Biochemist: How does a helical binder grip a site made mostly of strands, where greasy side chains lie among charged ones and backbone groups need hydrogen-bond partners?

Structural biologist: It has to cover the hydrocarbon without stranding polar groups away from water. Our target is proteasome assembly chaperone 3 from Baetidae, possibly just one domain of it. The structures and all effects on binding come from computation, not measurement.

Biochemist: The target sequence is: MIGRGKLSSRTTADVKLNSIMIDDSIEPTTVNKPTKKQENGVIFSKPINGLHTDFFINSYTDRYFIIITQTGSIGTLLSVEKDTTRVEKEVAEVYTIKVLLGKDEEDVHTAARFLAGQLDLPKPILFSFCVKDLGINVLKSILQTLKEHLN

The starting binder is: DEEERSRLKFLLRILRQFAKALEKAAKRLKAQEDDDDNEERREILEEIAEILLKSGEEVKERLKEAGEDDSEADDIESMLRELIERLESL

Folding the sequences together gives this model.
């Protein structure tokens, strides 16, 4: 065994070309799009409000896992679950937020509630936020980005 | 491909940080004695560890396809498997 990686038949250039062409070869939106998204993670980067932001998005049987970081660190990890409650004559949706790791600050609660409410996903969400400023313009940009990958 | 390799290495760093943070959380649970709240927290931590393990396996496969060294992904996978076993024994 040489002890080096397995680089004999594949180059990194092929991977880059595939990631660029993925949507065009299948995106005619007919036969292959109805196929359920695989449980594979989606990893990409884009600027959000001028700051480099990394995304990891995956859907598991019982929840979504979404990482949004501008620092390469995990930041605050929290779980968001929609609960149904009754307020007098109406049924209201309330989001229960549990901070599992990291600092429990109001801005991450507001961000999680906003994103979860707007995404309206059918399963709980596990968020990891390490974002410098969770203001409304940043949150709207994050929301649009997540919608492009989730529905 | 240089960009893809960077993204995979970034995700590995994140997974390692999560694994270490979960290990700290598990140690705190073991030091505490409250049964009801600690059982719920244990289940959530175990579920997170399993999610991270699956994500690490996906990263490992993508590294293999790119012909890259996957030894760091193996290390993270081992950390997460040991953590899950520890959490199940709490």
């Amino acid at each position: 065994m040489i002890g080096r990686g397995k680089l004999s038949s594949r180059t990194t250039a092929d991977v880059k070309l595939n990631s660029i062409m993925i949507d065009d070869s299948i995106e005619p939106t007919t036969v292959n799009k109805p196929t359920k998204k695989q449980e594979n993670g989606v990893i990409f980067s884009k600027p959000i409000n001028g700051l480099h932001t990394d995304f990891f998005i995956n859907s598991y049987t019982d929840r979504y896992f979404i990482i949004i970081t501008q620092t390469g660190s995990i930041g605050t990890l929290l779980s968001v679950e929609k609960d149904t409650t009754r307020v007098e004559k109406e049924v209201a949706e309330v989001y229960t937020i549990k901070v599992l790791l990291g600092k429990d600050e109001e801005d991450v609660h507001t961000a999680a509630r906003f994103l979860a409410g707007q995404l309206d996903l059918p399963k709980p969400i596990l968020f990891s936020f390490c974002v410098k400023d969770l203001g409304i313009n940043v949150l709207k940009s994050i929301l649009q980005t997540l919608k492009e990958h989730l529905n | 491909d240089e960009e893809e390799r960077s993204r995979l290495k970034f995700l590995l760093r994140i997974l390692r940080q999560f694994a270490k943070a979960l290990e700290k959380a598990a140690k705190r649970l073991k030091a505490q004695e409250d049964d009801d709240d600690n059982e719920e927290r244990r289940e959530i931590l175990e579920e997170i560890a399993e999610i991270l393990l699956k994500s690490g396996e996906e990263v490992k496969e993508r590294l293999k396809e790119a012909g890259e060294d996957d030894s760091e992904a193996d290390d993270i996978e081992s950390m997460l498997r040991e953590l899950i076993e520890r959490l199940e024994s709490l």

A script picks the changes, each made on the best design so far. What happens with arginine in place of the binder's Ser6?

Structural biologist: Ser6 is in the first helix, and its contacts are unknown because the starting binder cannot be placed reliably. Computed binding is about level. The variant's placement is just as uncertain, so serine stays.

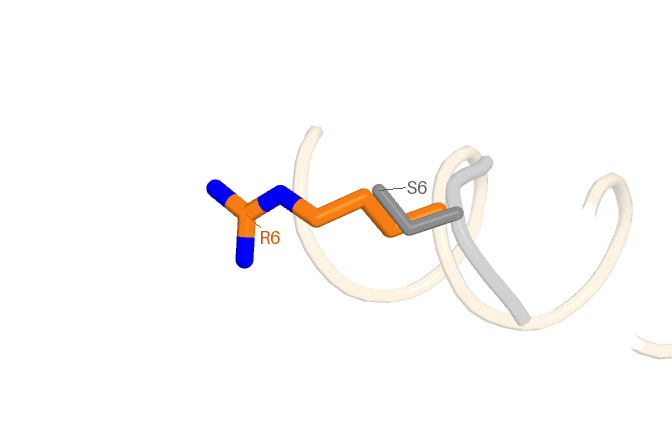
Arginine in place of Ser6, with the old side chain gray, the new one orange, and no target residue near enough to appear in blue. The close-ups each come from a single predicted structure, whose polar contacts are dashed; the text counts only contacts that most of the models share.

Biochemist: And aspartate in place of both Leu52 and Glu58 in the second helix?

Structural biologist: Neither has known partners yet. The pair is disfavored by the calculation and dropped. With docking still uncertain, contacts offer no explanation, though aspartate generally suits helices poorly.

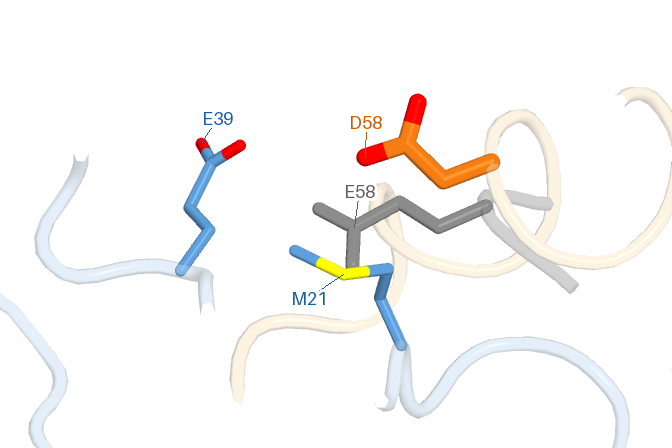
Aspartate in place of Glu58, with target Met21 and Glu39.

Biochemist: What about threonine in place of Ser55, in the same helix?

Structural biologist: That serine also has no assignable contacts. The change is expected to enhance affinity greatly, and it is kept. The binder now has a credible position, with Thr55 against target Phe56 and hydrogen-bonded to target Tyr60. Threonine probably suits this aromatic patch by adding a methyl group while retaining a hydroxyl.

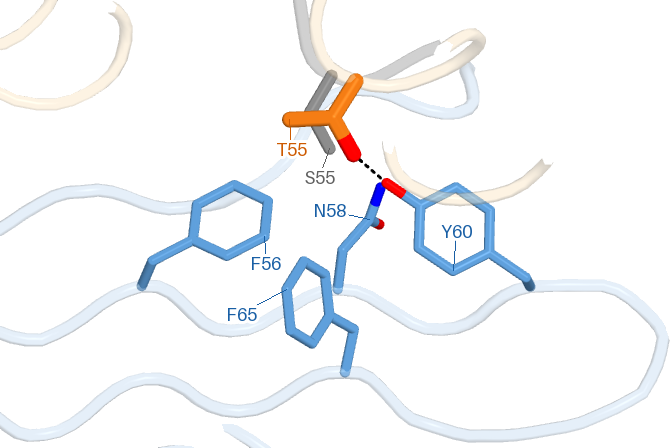
Threonine in place of Ser55, with target Phe56, Asn58, Tyr60 and Phe65.

Biochemist: How does histidine in place of Glu47 fare?

Structural biologist: This second-helix glutamate forms a salt bridge with target Arg63, though it also lies near the negative target Asp62. Computed binding goes down sharply, so glutamate stays. The variant no longer docks convincingly, suggesting that the salt bridge is worth more than relief from the repulsion.

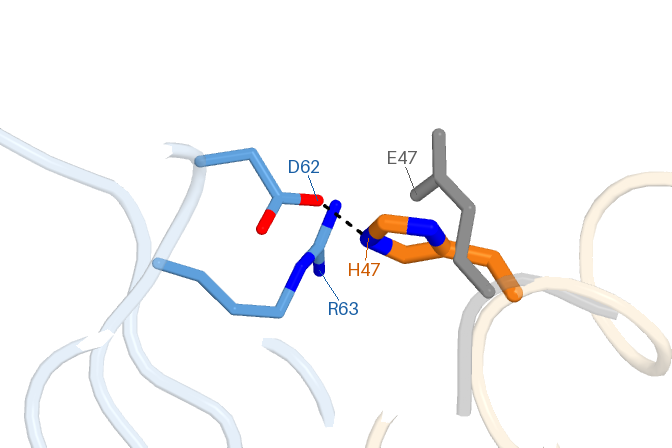
Histidine in place of Glu47, with target Asp62 and Arg63.

Biochemist: Suppose we have methionine in place of Ala21 and phenylalanine in place of Arg62.

Structural biologist: Ala21, in the first helix, rests on target Leu101, while Arg62, in the second, grazes target Gly41. The pair underperforms badly in silico and is discarded. No dependable arrangement remains. Crowding near Leu101 or loss of the polar arginine could be responsible, but this step cannot separate them.

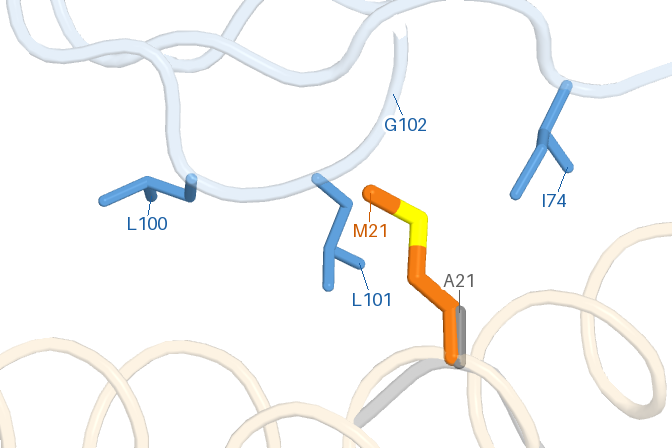
Methionine in place of Ala21, overlaid on the earlier pose, with target Ile74, Leu100, Leu101 and Gly102.

Biochemist: And asparagine in place of Phe10?

Structural biologist: That first-helix ring lies against target Asp54, Thr69 and Gly72. The change is predicted to destabilize the complex severely and is not kept. The binder loses its defined position, probably because a small amide cannot cover the same surface, even where the neighbors are polar.

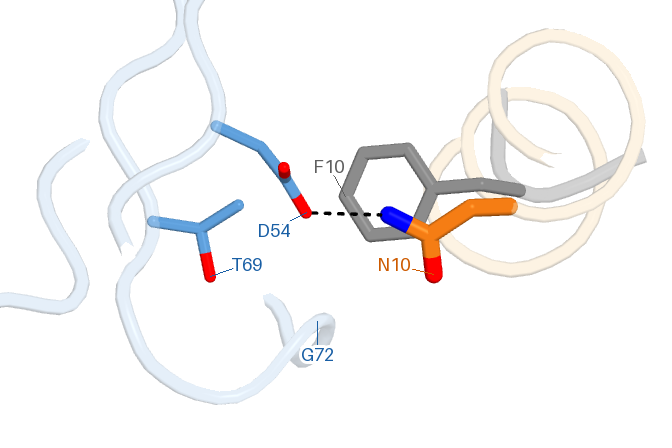
Asparagine in place of Phe10, with target Asp54, Thr69 and Gly72.

Biochemist: What does lysine in place of Arg7 do?

Structural biologist: Arg7, about a helical turn earlier, leans on target Ile43. Lysine is favored by the calculation and carried forward with Thr55. The binder shifts, and Lys7 both touches Ile43 and hydrogen-bonds to its backbone. The charge is unchanged, so the gain may come from a slimmer tip fitting that backbone better.

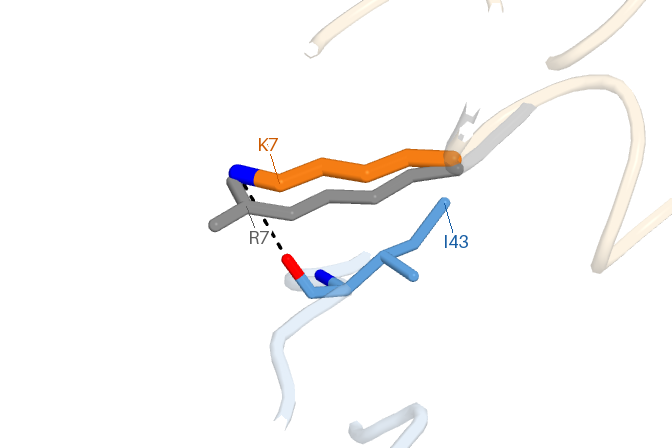
Lysine in place of Arg7, with target Ile43.

Biochemist: How about alanine in place of Leu22?

Structural biologist: Leu22, further along the first helix, sits against target Leu101. Alanine is expected to reduce affinity greatly, so leucine stays. The methyl group hardly reaches Leu101, and a new contact between binder Phe18 and target Ser128 apparently cannot make up for the lost hydrophobic packing.

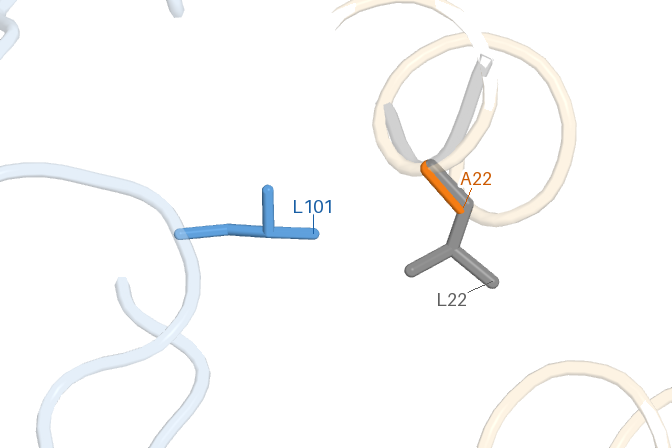
Alanine in place of Leu22, with target Leu101.

Biochemist: Take tryptophan in place of Phe10 together with methionine in place of Ile14.

Structural biologist: In the current pose, Phe10 touches target Ile43, Asp54 and Thr69, while Ile14, a turn along, meets the target loop of Gly72, Ser73 and Ile74. Computed binding goes up markedly, and both changes join the best design so far.

The binder repositions. Trp10 retains the old contacts, adds target Phe55, Phe56 and Ile67, and hydrogen-bonds to Asp54. Met14 lies on target Ile67, Thr69 and Ile74, and binder Phe18 gains target Ile67 and Ser128. An indole offers a broad face plus an NH donor, and methionine can flex into gaps. Both plausibly help, but neither can be credited alone.

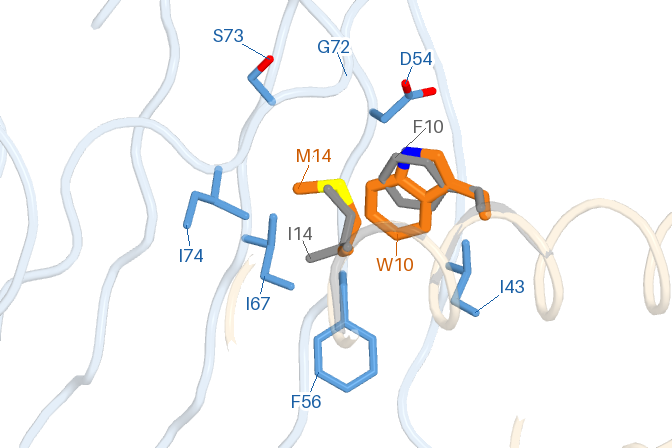
Tryptophan in place of Phe10 and methionine in place of Ile14, with target Ile43, Asp54, Phe56, Ile67 and the Gly72 to Ile74 loop.

Biochemist: What does arginine in place of Ser6 do in this background?

Structural biologist: Ser6 has no lasting contact with the target. The calculation is again essentially indifferent, and serine stays. Arginine finds no regular partner either, so the position probably lies outside the interface.

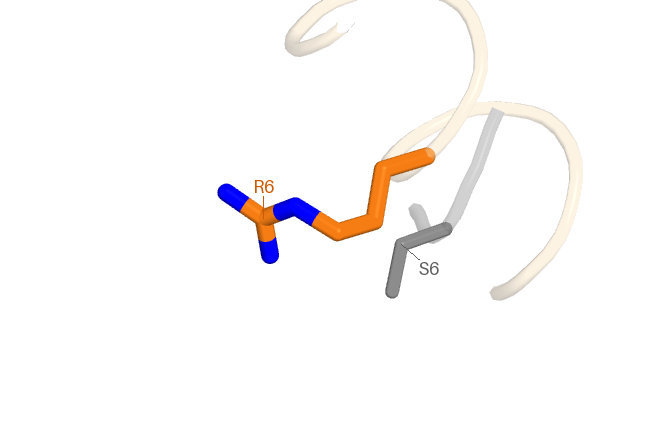
Arginine in place of Ser6, with no target residue close enough to draw.

Biochemist: And serine in place of Ala21?

Structural biologist: Ala21 now only brushes target Ile74 and Leu101. Expected affinity is about the same, so alanine remains. Serine brushes the same residues, suggesting that this edge tolerates a small side chain, polar or not.

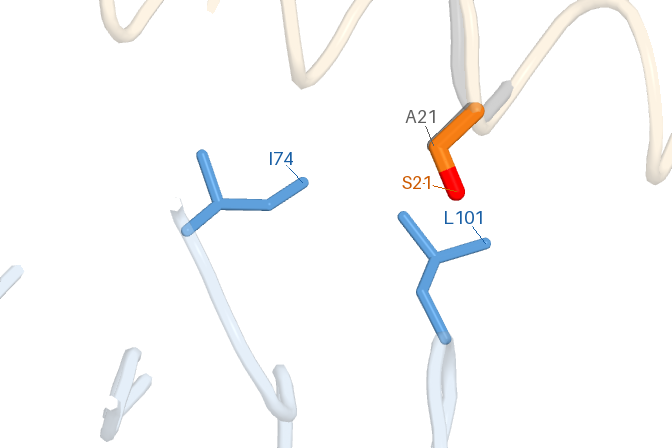
Serine in place of Ala21, with target Ile74 and Leu101.

Biochemist: What about threonine in place of Ile44 with glutamine in place of Glu57?

Structural biologist: Both are in the second helix, where Ile44 meets target Leu100 and Glu57 has no consistent partner. The pair performs comparably in silico and is not adopted. Thr44 still meets Leu100 and Gln57 stays unengaged, though binder Trp10 loses touch with target Thr69. Threonine's branched shape may stand in adequately for isoleucine.

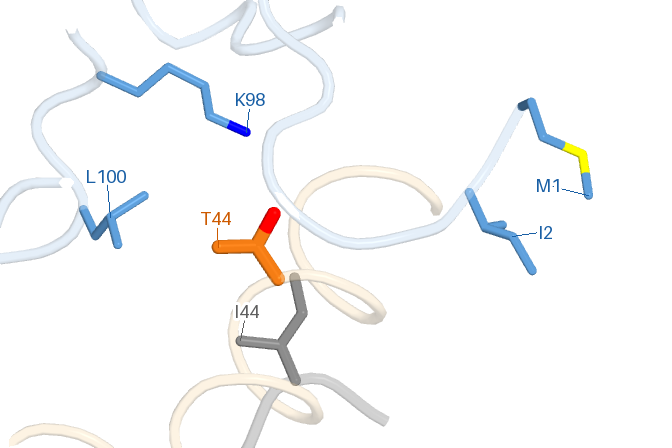
Threonine in place of Ile44, with target Met1, Ile2, Lys98 and Leu100.

Biochemist: And lysine in place of Arg5 with valine in place of Ile51?

Structural biologist: Arg5, in the first helix, makes no persistent target contact. Ile51, in the second, nestles against target Arg63, Phe65 and Leu126. Computed binding hardly moves, and neither change is kept. The binder shifts and its Trp10 leaves target Thr69, but Lys5 remains free and Val51 holds the same partners. A slightly smaller hydrophobic group seems to suffice.

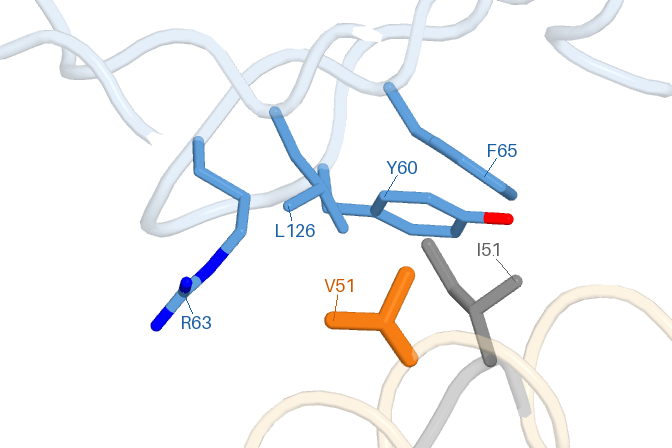
Valine in place of Ile51, with target Tyr60, Arg63, Phe65 and Leu126.

Biochemist: How does isoleucine in place of Arg62 fare?

Structural biologist: Arg62 now lies along target Asn40 and hydrogen-bonds to the backbone of target Gly41. The change is predicted to destabilize the complex, so arginine stays. In a shifted pose, Ile62 meets target Leu17, and binder Lys7 picks up target Val15 and the backbone of Ala13. Meanwhile binder Ile51 loses target Leu126, and binder Glu58 loses its hydrogen bond to target Asn58. Isoleucine cannot donate a side-chain hydrogen bond, which may release this end of the helix from the loop.

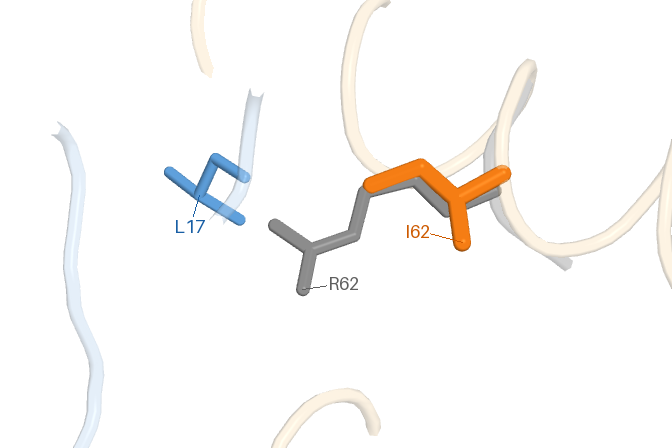
Isoleucine in place of Arg62, with target Leu17.

Biochemist: What about methionine in place of Phe18?

Structural biologist: This first-helix ring sits among target Phe65, Ile67, Ile74, Leu77 and Ser128. The calculation has no clear preference, and phenylalanine remains. Met18 keeps the hydrophobic partners but not Ser128, while binder Thr55 gains target Phe65. Nonpolar bulk seems to matter more here than aromaticity.

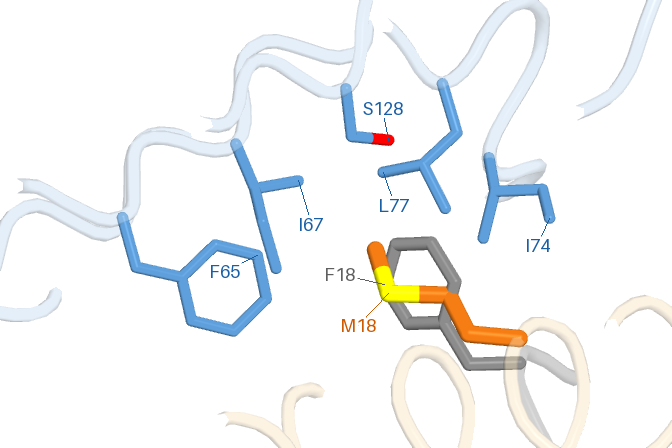
Methionine in place of Phe18, with target Phe65, Ile67, Ile74, Leu77 and Ser128.

Biochemist: And asparagine in place of Glu58?

Structural biologist: The binder's Glu58 touches target Asn40 and hydrogen-bonds to target Asn58 and the Gly41 backbone. Predicted affinity is little changed, and glutamate stays. The binder shifts, and the shorter side chain only skims target Asn40 and Asn58. The contacts do not explain why losing those hydrogen bonds costs so little.

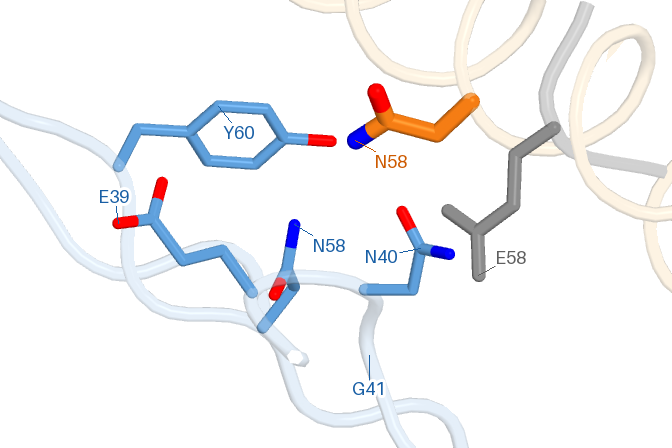
Asparagine in place of Glu58, with target Glu39, Asn40, Gly41, Asn58 and Tyr60.

Biochemist: What happens with tyrosine in place of Leu22 and proline in place of Lys27?

Structural biologist: Leu22 rests on target Leu101, while Lys27, in the same helix, has no stable target partner. The pair is strongly disfavored by the calculation and dropped. The pose moves, though Tyr22 still meets Leu101 and Pro27 remains unengaged. Proline may disrupt the helix, or tyrosine may fit poorly, and the two effects cannot be separated.

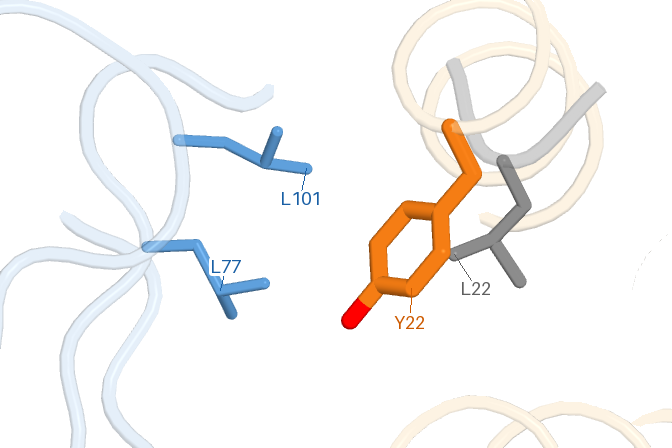
Tyrosine in place of Leu22, with target Leu77 and Leu101.

Biochemist: Which design is best overall?

Structural biologist: The one combining Lys7, Trp10, Met14 and Thr55. It far outperforms the start in silico and has a confidently predicted interface. Its sequence is: DEEERSKLKWLLRMLRQFAKALEKAAKRLKAQEDDDDNEERREILEEIAEILLKTGEEVKERLKEAGEDDSEADDIESMLRELIERLESL

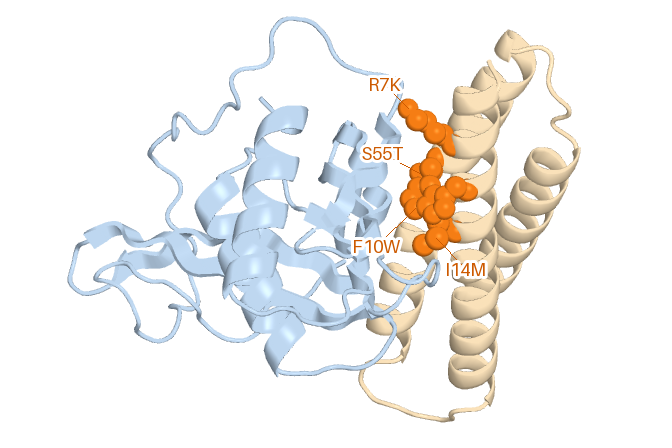
The final complex, with the target pale blue, the binder pale orange, and side chains that differ from the start as orange spheres.

Biochemist: So what does this target want from a binder?

Structural biologist: The predictions favor two helices laying hydrophobic side chains across its strands. On the first, they favor a large aromatic at binder position 10, with tryptophan and Met14 the best pairing tried, nonpolar bulk at 18, and leucine at 22 against target Leu101. On the second, binder positions 44, 48, 51 and 52 cover the patch around target Phe65, Leu77, Leu100 and Leu126, with some latitude at 44 and 51. Threonine at 55 supplies both packing and a hydrogen bond beside target Phe56 and Tyr60.

Around that core, they favor binder Lys7 and Arg62 reaching the target backbone, and binder Glu47 pairing with target Arg63. Binder Gln17 hydrogen-bonding to the loop at target Gly72 and Ile74, and binder Glu40 pairing with target Lys98, also appear in the model, though neither is varied. The calculations argue against shrinking positions 10 or 22, giving up the charge at 47, or making 62 hydrophobic, and proline within a helix is best avoided on general grounds.